A small protein surface that mixes greasy side chains, exposed backbone and charged groups poses an awkward chemical problem. A binder has to cover the nonpolar parts without stranding polar atoms away from water. The site here, on a NifU N-terminal domain-containing protein from Rhabditida, was of this kind: strands bearing isoleucine, valine and phenylalanine, with lysines and an aspartate close by.

The target sequence: MAFRLVPSTVRALSCPKVPLVTSTAKYHEKVIDHYENPRNVGALDKNDPNVGTGIVGAPACGDVMKLQIKVDENGKIVDAKFKTFGCGSAIASSSLATEWIRGKTIEYAGSIKNDQIAKELCLPPVKLHCSMLAQDAIEAALKDYKKKQGTKETAAGGESN

The starting nanobody: EVQLVESGGGTVQPGGSLRLSCEVSGTNFFILAMGWDRQAPGKQRELVATIDIYGDIKYADSVKGRFAISRDKDKNTVYLEMNNLKPEDTAVYYCDVLPVDEDDLRPIRSWGQGTQVTVSS

All structures and outcomes below are model-based predictions, and none has been checked by experiment. Residues are numbered sequentially along each chain, not by an antibody scheme.

In the starting model, the nanobody's CDR3 loop made most of the contacts, reaching from the target's Lys46 across Val64 to Phe85. CDR1 touched the target's Ile55, Gly57 and Pro59, and CDR2 hydrogen-bonded to the backbone of Gly57. A script chose the mutations, always in the nanobody, and each variant was built on and compared with the current lead, the best design up to that point.

## Variant 1: acidic residues in CDR3

Val100→Asp/Asp104→Glu was predicted to be damaging. Val100 had rested against the target's Val64, while Asp104 had no lasting partner. The variant could not be placed reliably on the target. A carboxylate is costly to bury against a valine, which makes position 100 the likelier culprit, though the two mutations were not separated.

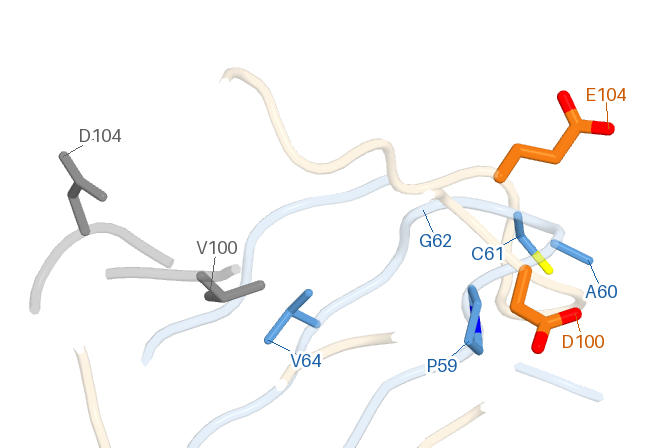
Val100→Asp/Asp104→Glu laid onto the earlier pose near target Pro59, Gly62 and Val64, with old side chains in gray, new ones in orange and target residues in blue. The close-ups each come from a single predicted structure, whose polar contacts are dashed; some don't hold up in repeat predictions, and the text doesn't count them.

## Variant 2: larger nonpolar side chains in CDR3

The calculation disfavored Val100→Ile/Glu102→Met. Glu102 had formed a salt bridge with the target's Lys46, leaned on Ile55 and hydrogen-bonded through its backbone to Lys66. Methionine cannot make that salt bridge, and isoleucine may have crowded the target's Val64. With no dependable model of the complex, both explanations remained guesses.

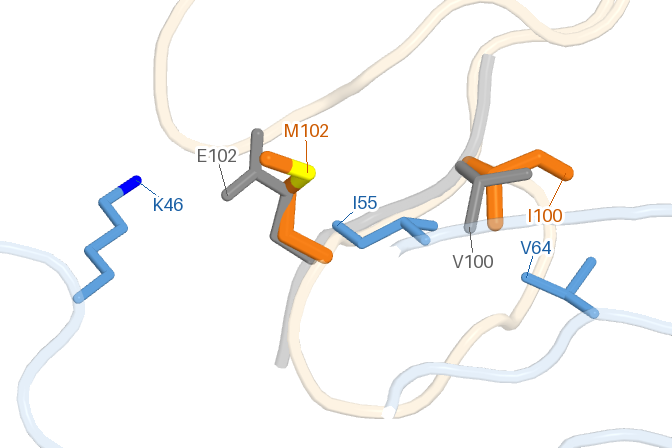
Val100→Ile/Glu102→Met laid onto the earlier pose, with target Lys46, Ile55 and Val64.

## Variant 3: exchanging hydrophobic shapes

Phe30→Met/Leu105→Phe was predicted to bind more weakly. Phe30 in CDR1 had covered the target's Ile55, and Leu105 in CDR3 had nestled among Val64, Lys66, Lys83 and Thr84. Both replacements were nonpolar, yet no convincing arrangement emerged. Shape may have mattered at either position, so the starting design stayed in front.

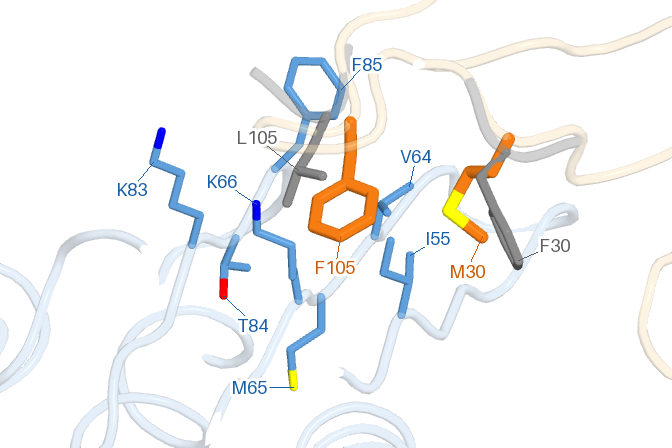
Phe30→Met/Leu105→Phe laid onto the earlier pose, with target Ile55, Val64, Lys66, Lys83 and Phe85.

## Variant 4: histidine in CDR1, glutamate in CDR3

Phe30→His/Asp104→Glu was predicted to be advantageous and became the current lead. Histidine kept the contact with the target's Ile55 and added a hydrogen bond to its backbone. An imidazole offers a flat face and polar nitrogens together, which plausibly suits a strand with both side chain and backbone exposed. The nanobody's Ile53 also came to rest on target Val56. Glu104, like the aspartate before it, had no regular partner, so the contacts pointed to His30 without proving its role.

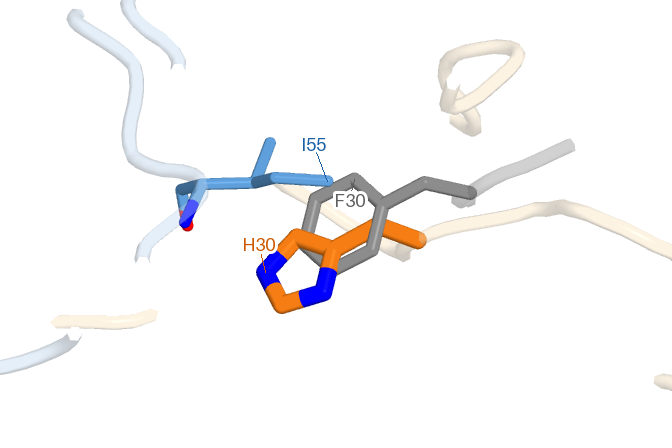
Phe30→His beside target Ile55.

## Variant 5: phenylalanine at 54, methionine at 105

Tyr54→Phe/Leu105→Met was predicted to be strongly deleterious. In the current lead, Tyr54 of CDR2 lay against the target's Arg11 and Asp136 and hydrogen-bonded to the latter. Phenylalanine lacks the hydroxyl for such a bond, while methionine replaced the compact, branched Leu105 with a flexible chain. The binding geometry became uncertain, and either change could have been responsible.

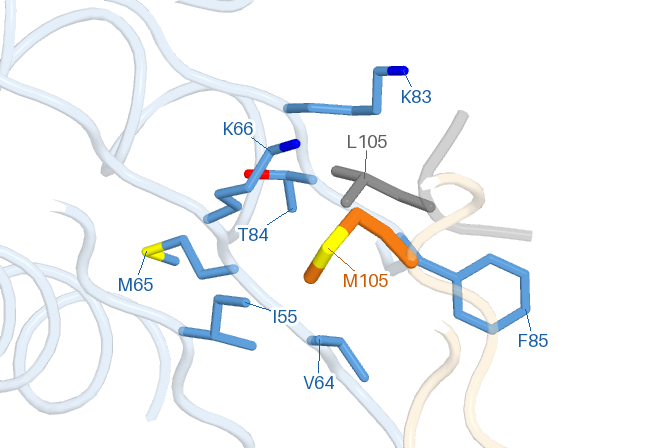
Leu105→Met among target Val64, Lys66, Lys83, Thr84 and Phe85.

## Variant 6: asparagine at 54, glycine at 107

The calculation heavily disfavored Tyr54→Asn/Pro107→Gly and gave no trustworthy placement. Asparagine can donate a hydrogen bond, but may be too short to reach the target's Asp136. Pro107 had touched the target's Val64 and Phe85; glycine removes that surface and probably loosens CDR3 as well.

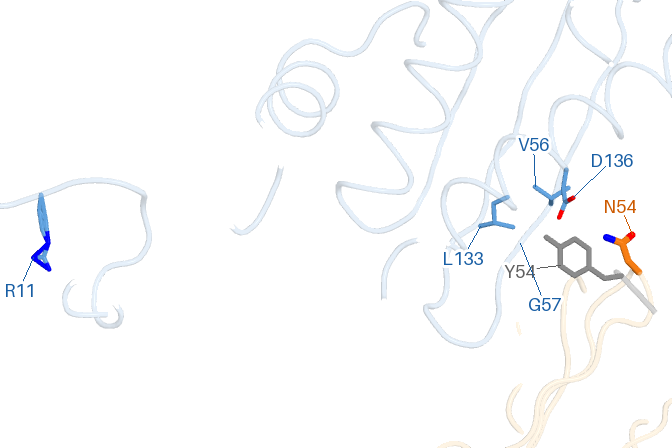
Tyr54→Asn with target Arg11, Gly57, Leu133 and Asp136.

## Variant 7: valine at 106

Arg106→Val was predicted to weaken binding. Arg106 in CDR3 had lain against the target's Phe85, and without it the complex could not be modelled with confidence. Since this mutation came alone, the loss belonged to position 106. Arginine's long chain and flat, charged tip suit an aromatic ring, and a short, branched valine probably could not stand in for them.

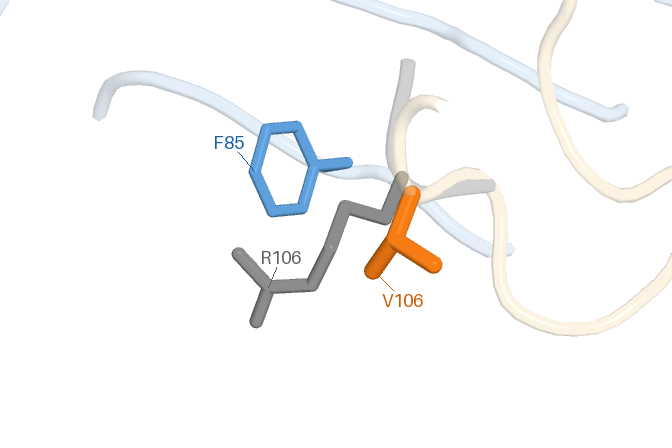
Arg106→Val laid onto the earlier pose beside target Phe85.

## Variant 8: isoleucine at 54, tyrosine at 106

Tyr54→Ile/Arg106→Tyr was predicted to be very damaging. Isoleucine has no side-chain donor for the target's Asp136. Tyrosine could in principle stack on the target's Phe85, but no clear binding mode appeared, so its own merit could not be judged.

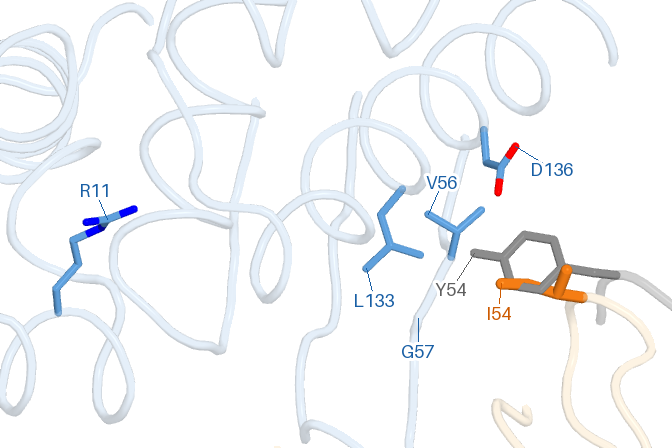
Tyr54→Ile with target Arg11, Gly57, Leu133 and Asp136.

## Variant 9: glutamine at 30, serine at 105

His30→Gln/Leu105→Ser was predicted to bind much more weakly, and its position on the target was unresolved. Glutamine can hydrogen-bond but has no ring to lay over the target's Ile55. Serine offers little to fill the space that leucine had occupied between the target's Val64 and neighboring lysines.

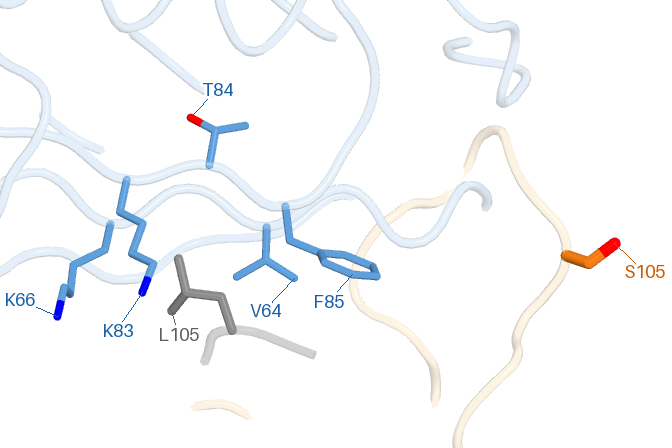
Leu105→Ser laid onto the earlier pose, with target Val64, Lys66, Lys83, Thr84 and Phe85.

## Variant 10: polar residues in CDR2

Ile53→Gln/Asp56→Thr was predicted to be highly beneficial and took over as the current lead. Glutamine retained the contact with the target's Val56 and added a hydrogen bond to the backbone of Ile55. The nanobody's Leu32 also settled against Val56. Meanwhile, Thr56 gave up the salt bridge that the nanobody's Asp56 had made with target Arg11, and found no replacement.

The pair thus gained despite losing a charge interaction. A reasonable reading is that glutamine, like His30, matched the strand's mix of nonpolar surface and backbone, although neither mutation was tried alone.

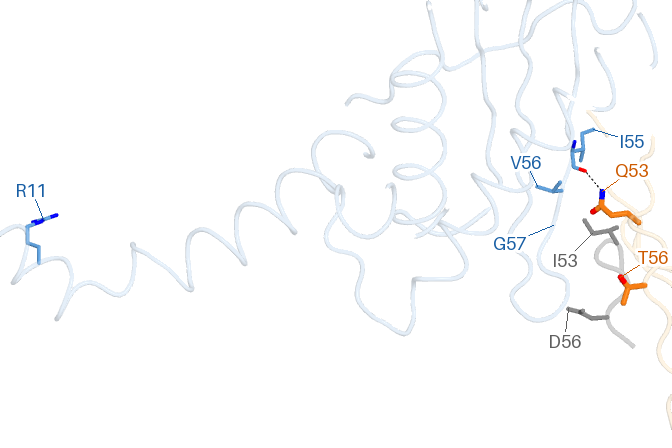
Ile53→Gln/Asp56→Thr with target Arg11, Ile55, Val56 and Gly57.

## Variant 11: original residues at 30 and 53

His30→Phe/Gln53→Ile was strongly disfavored by the calculation. Phe30 still touched the target's Ile55, but the hydrogen bonds from both positions to its backbone were gone, and Ile53 made no lasting contact. The nanobody shifted: its Leu32 left target Val56 for Pro59, and its Tyr54 bonded to the backbone of Gly57.

Glu104 and Thr56 were still present and did not preserve the advantage. This supported His30 and Gln53 as a pair, without dividing the credit between them.

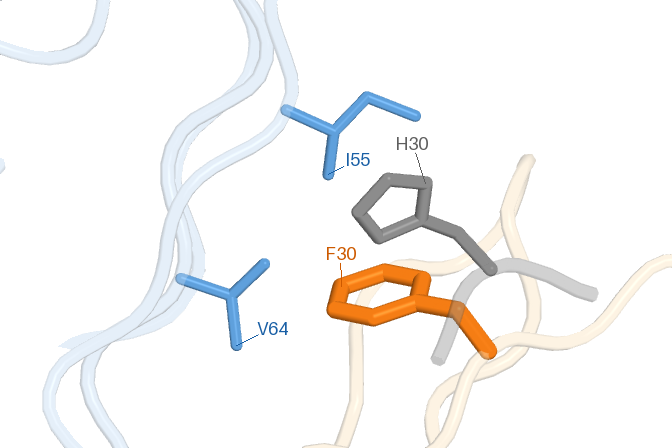
His30→Phe with target Ile55 and Val64.

## Variant 12: serine alone at 105

Leu105→Ser was predicted to be severely damaging. Where leucine had fitted against the target's Val64, Lys66, Lys83 and Thr84, serine only grazed Ile55, Val64 and Phe85. The effect spread as the nanobody moved. Its His30 lost hold of target Ile55, its Leu32 traded Val56 for Ile55 and Val64, and its Ala33 met Pro59. Leucine therefore appeared to anchor the whole arrangement, probably by covering the valine and the hydrocarbon stems of the lysines.

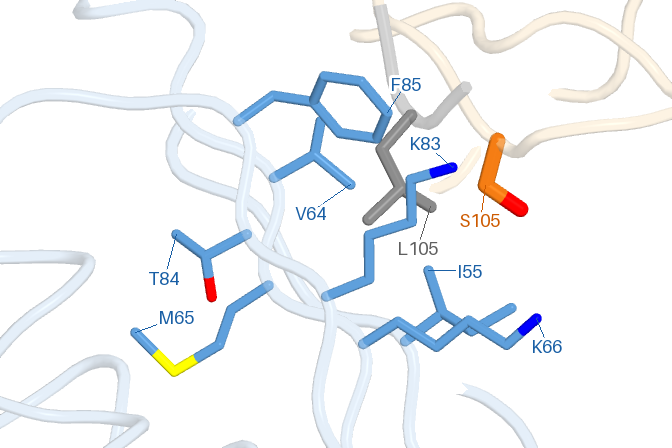
Leu105→Ser with target Ile55, Val64, Lys66, Lys83 and Phe85.

## Variant 13: tryptophan at 99

Pro99→Trp was predicted to bind more tightly and became the current lead. Neither residue made steady contact with the target from this CDR3 position, so the contacts did not explain the gain. An effect on the loop's own shape was possible but not shown.

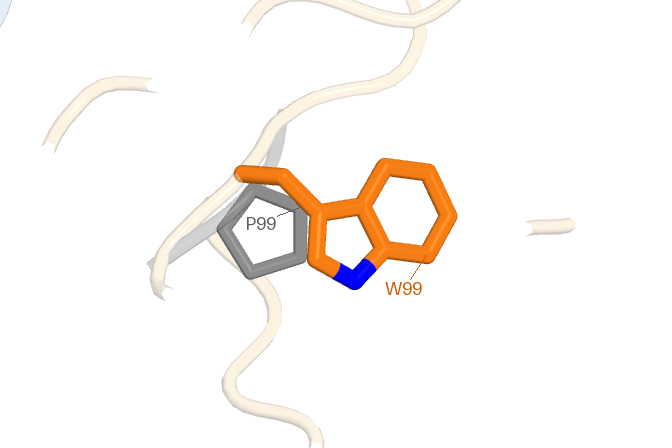
Pro99→Trp, with no target residue near enough to be drawn.

## Variant 14: polar residues at 105 and 107

Leu105→Asp/Pro107→Gln was predicted to be markedly deleterious, with no credible docked structure. Both original residues had touched the target's Val64, with Leu105 also meeting Lys66 and Lys83, and Pro107 meeting Phe85. An aspartate near lysines can look attractive, but here any charge pairing apparently failed to offset the loss of nonpolar cover or proline's rigidity.

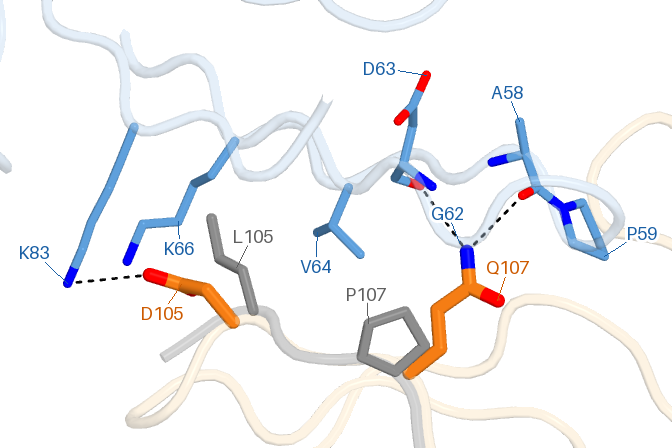
Leu105→Asp/Pro107→Gln with target Pro59, Val64, Lys66 and Lys83.

## Variant 15: arginine at 54, threonine at 103

Tyr54→Arg/Asp103→Thr was predicted to be neutral, and the current lead was kept. In a shifted pose, arginine replaced tyrosine's hydrogen bond to the target's Asp136 with a salt bridge. Thr103 in CDR3 kept the backbone hydrogen bond to target Lys83 but lost the aspartate's salt bridge to Lys66. The changes may have offset each other, or both may have mattered little.

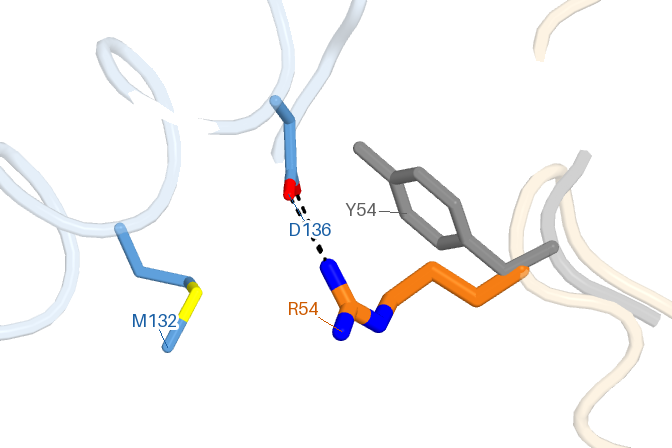
Tyr54→Arg with target Met132 and Asp136, the old binder laid onto the new pose.

## Variant 16: asparagine at 53, tryptophan at 54

The calculation disfavored Gln53→Asn/Tyr54→Trp. In the current lead, Gln53 hydrogen-bonded to the backbone of the target's Ile55 and Gly57 and touched Val56. Asparagine, one methylene shorter, held none of these contacts. Tryptophan kept a hydrogen bond to the target's Asp136 and extended its packing to Gly57 and Leu133. Lost reach at position 53 was the more evident explanation, though a cost from the bulkier ring could not be excluded.

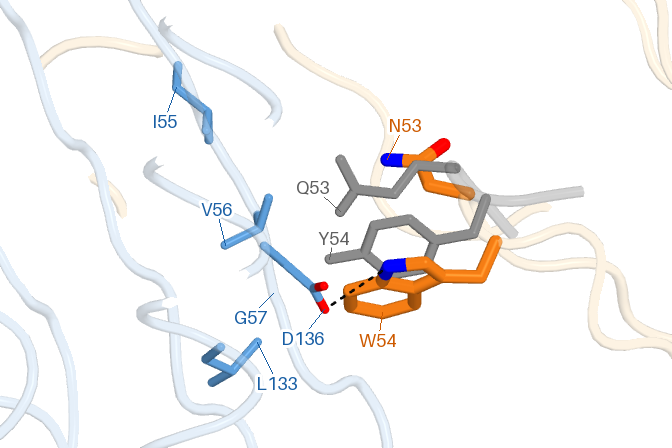
Gln53→Asn/Tyr54→Trp with target Ile55, Val56, Gly57, Leu133 and Asp136.

## The resulting design

The best design overall was variant 13, which carried Phe30→His/Ile53→Gln/Asp56→Thr/Pro99→Trp/Asp104→Glu. It was predicted to bind much more tightly than the starting nanobody, although confidence in its modelled interface was only moderate.

Its sequence: EVQLVESGGGTVQPGGSLRLSCEVSGTNFHILAMGWDRQAPGKQRELVATIDQYGTIKYADSVKGRFAISRDKDKNTVYLEMNNLKPEDTAVYYCDVLWVDEDELRPIRSWGQGTQVTVSS

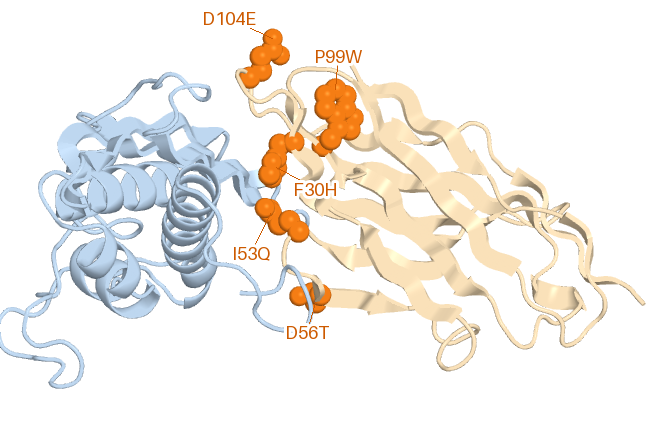
The final complex, with the target in pale blue, the nanobody in pale orange and the side chains that differ from the start as orange spheres.

## What this target wants

Along the target strand from Ile55 to Gly57, the predictions favored side chains that both pack and hydrogen-bond to backbone: histidine at nanobody position 30 and glutamine at 53. Variants with purely nonpolar residues at both positions, or a shorter amide at 53, fared worse.

Around the target's Val64 and Phe85, they favored keeping Val100, Leu105, Arg106 and Pro107 in CDR3. The evidence was firmest for Leu105 and Arg106, each changed on its own. Every variant that replaced Leu105 lost ground, even with another hydrophobic residue, although those hydrophobic swaps came with a second mutation.

Facing the target's Asp136, the models favored a long hydrogen-bond donor at position 54, with tyrosine retained and arginine a possible alternative. The nanobody's Glu102 and Asp103 paired with target Lys46 and Lys66, and its Asn28 and framework Asp74 reached Lys46 and Lys147, but none of these contacts was tested in isolation. Trp99 was favored for reasons the interface did not reveal. Above all, the predictions argued against shrinking the CDR3 anchors, putting charge against Val64, or leaving the backbone around Ile55 without polar partners.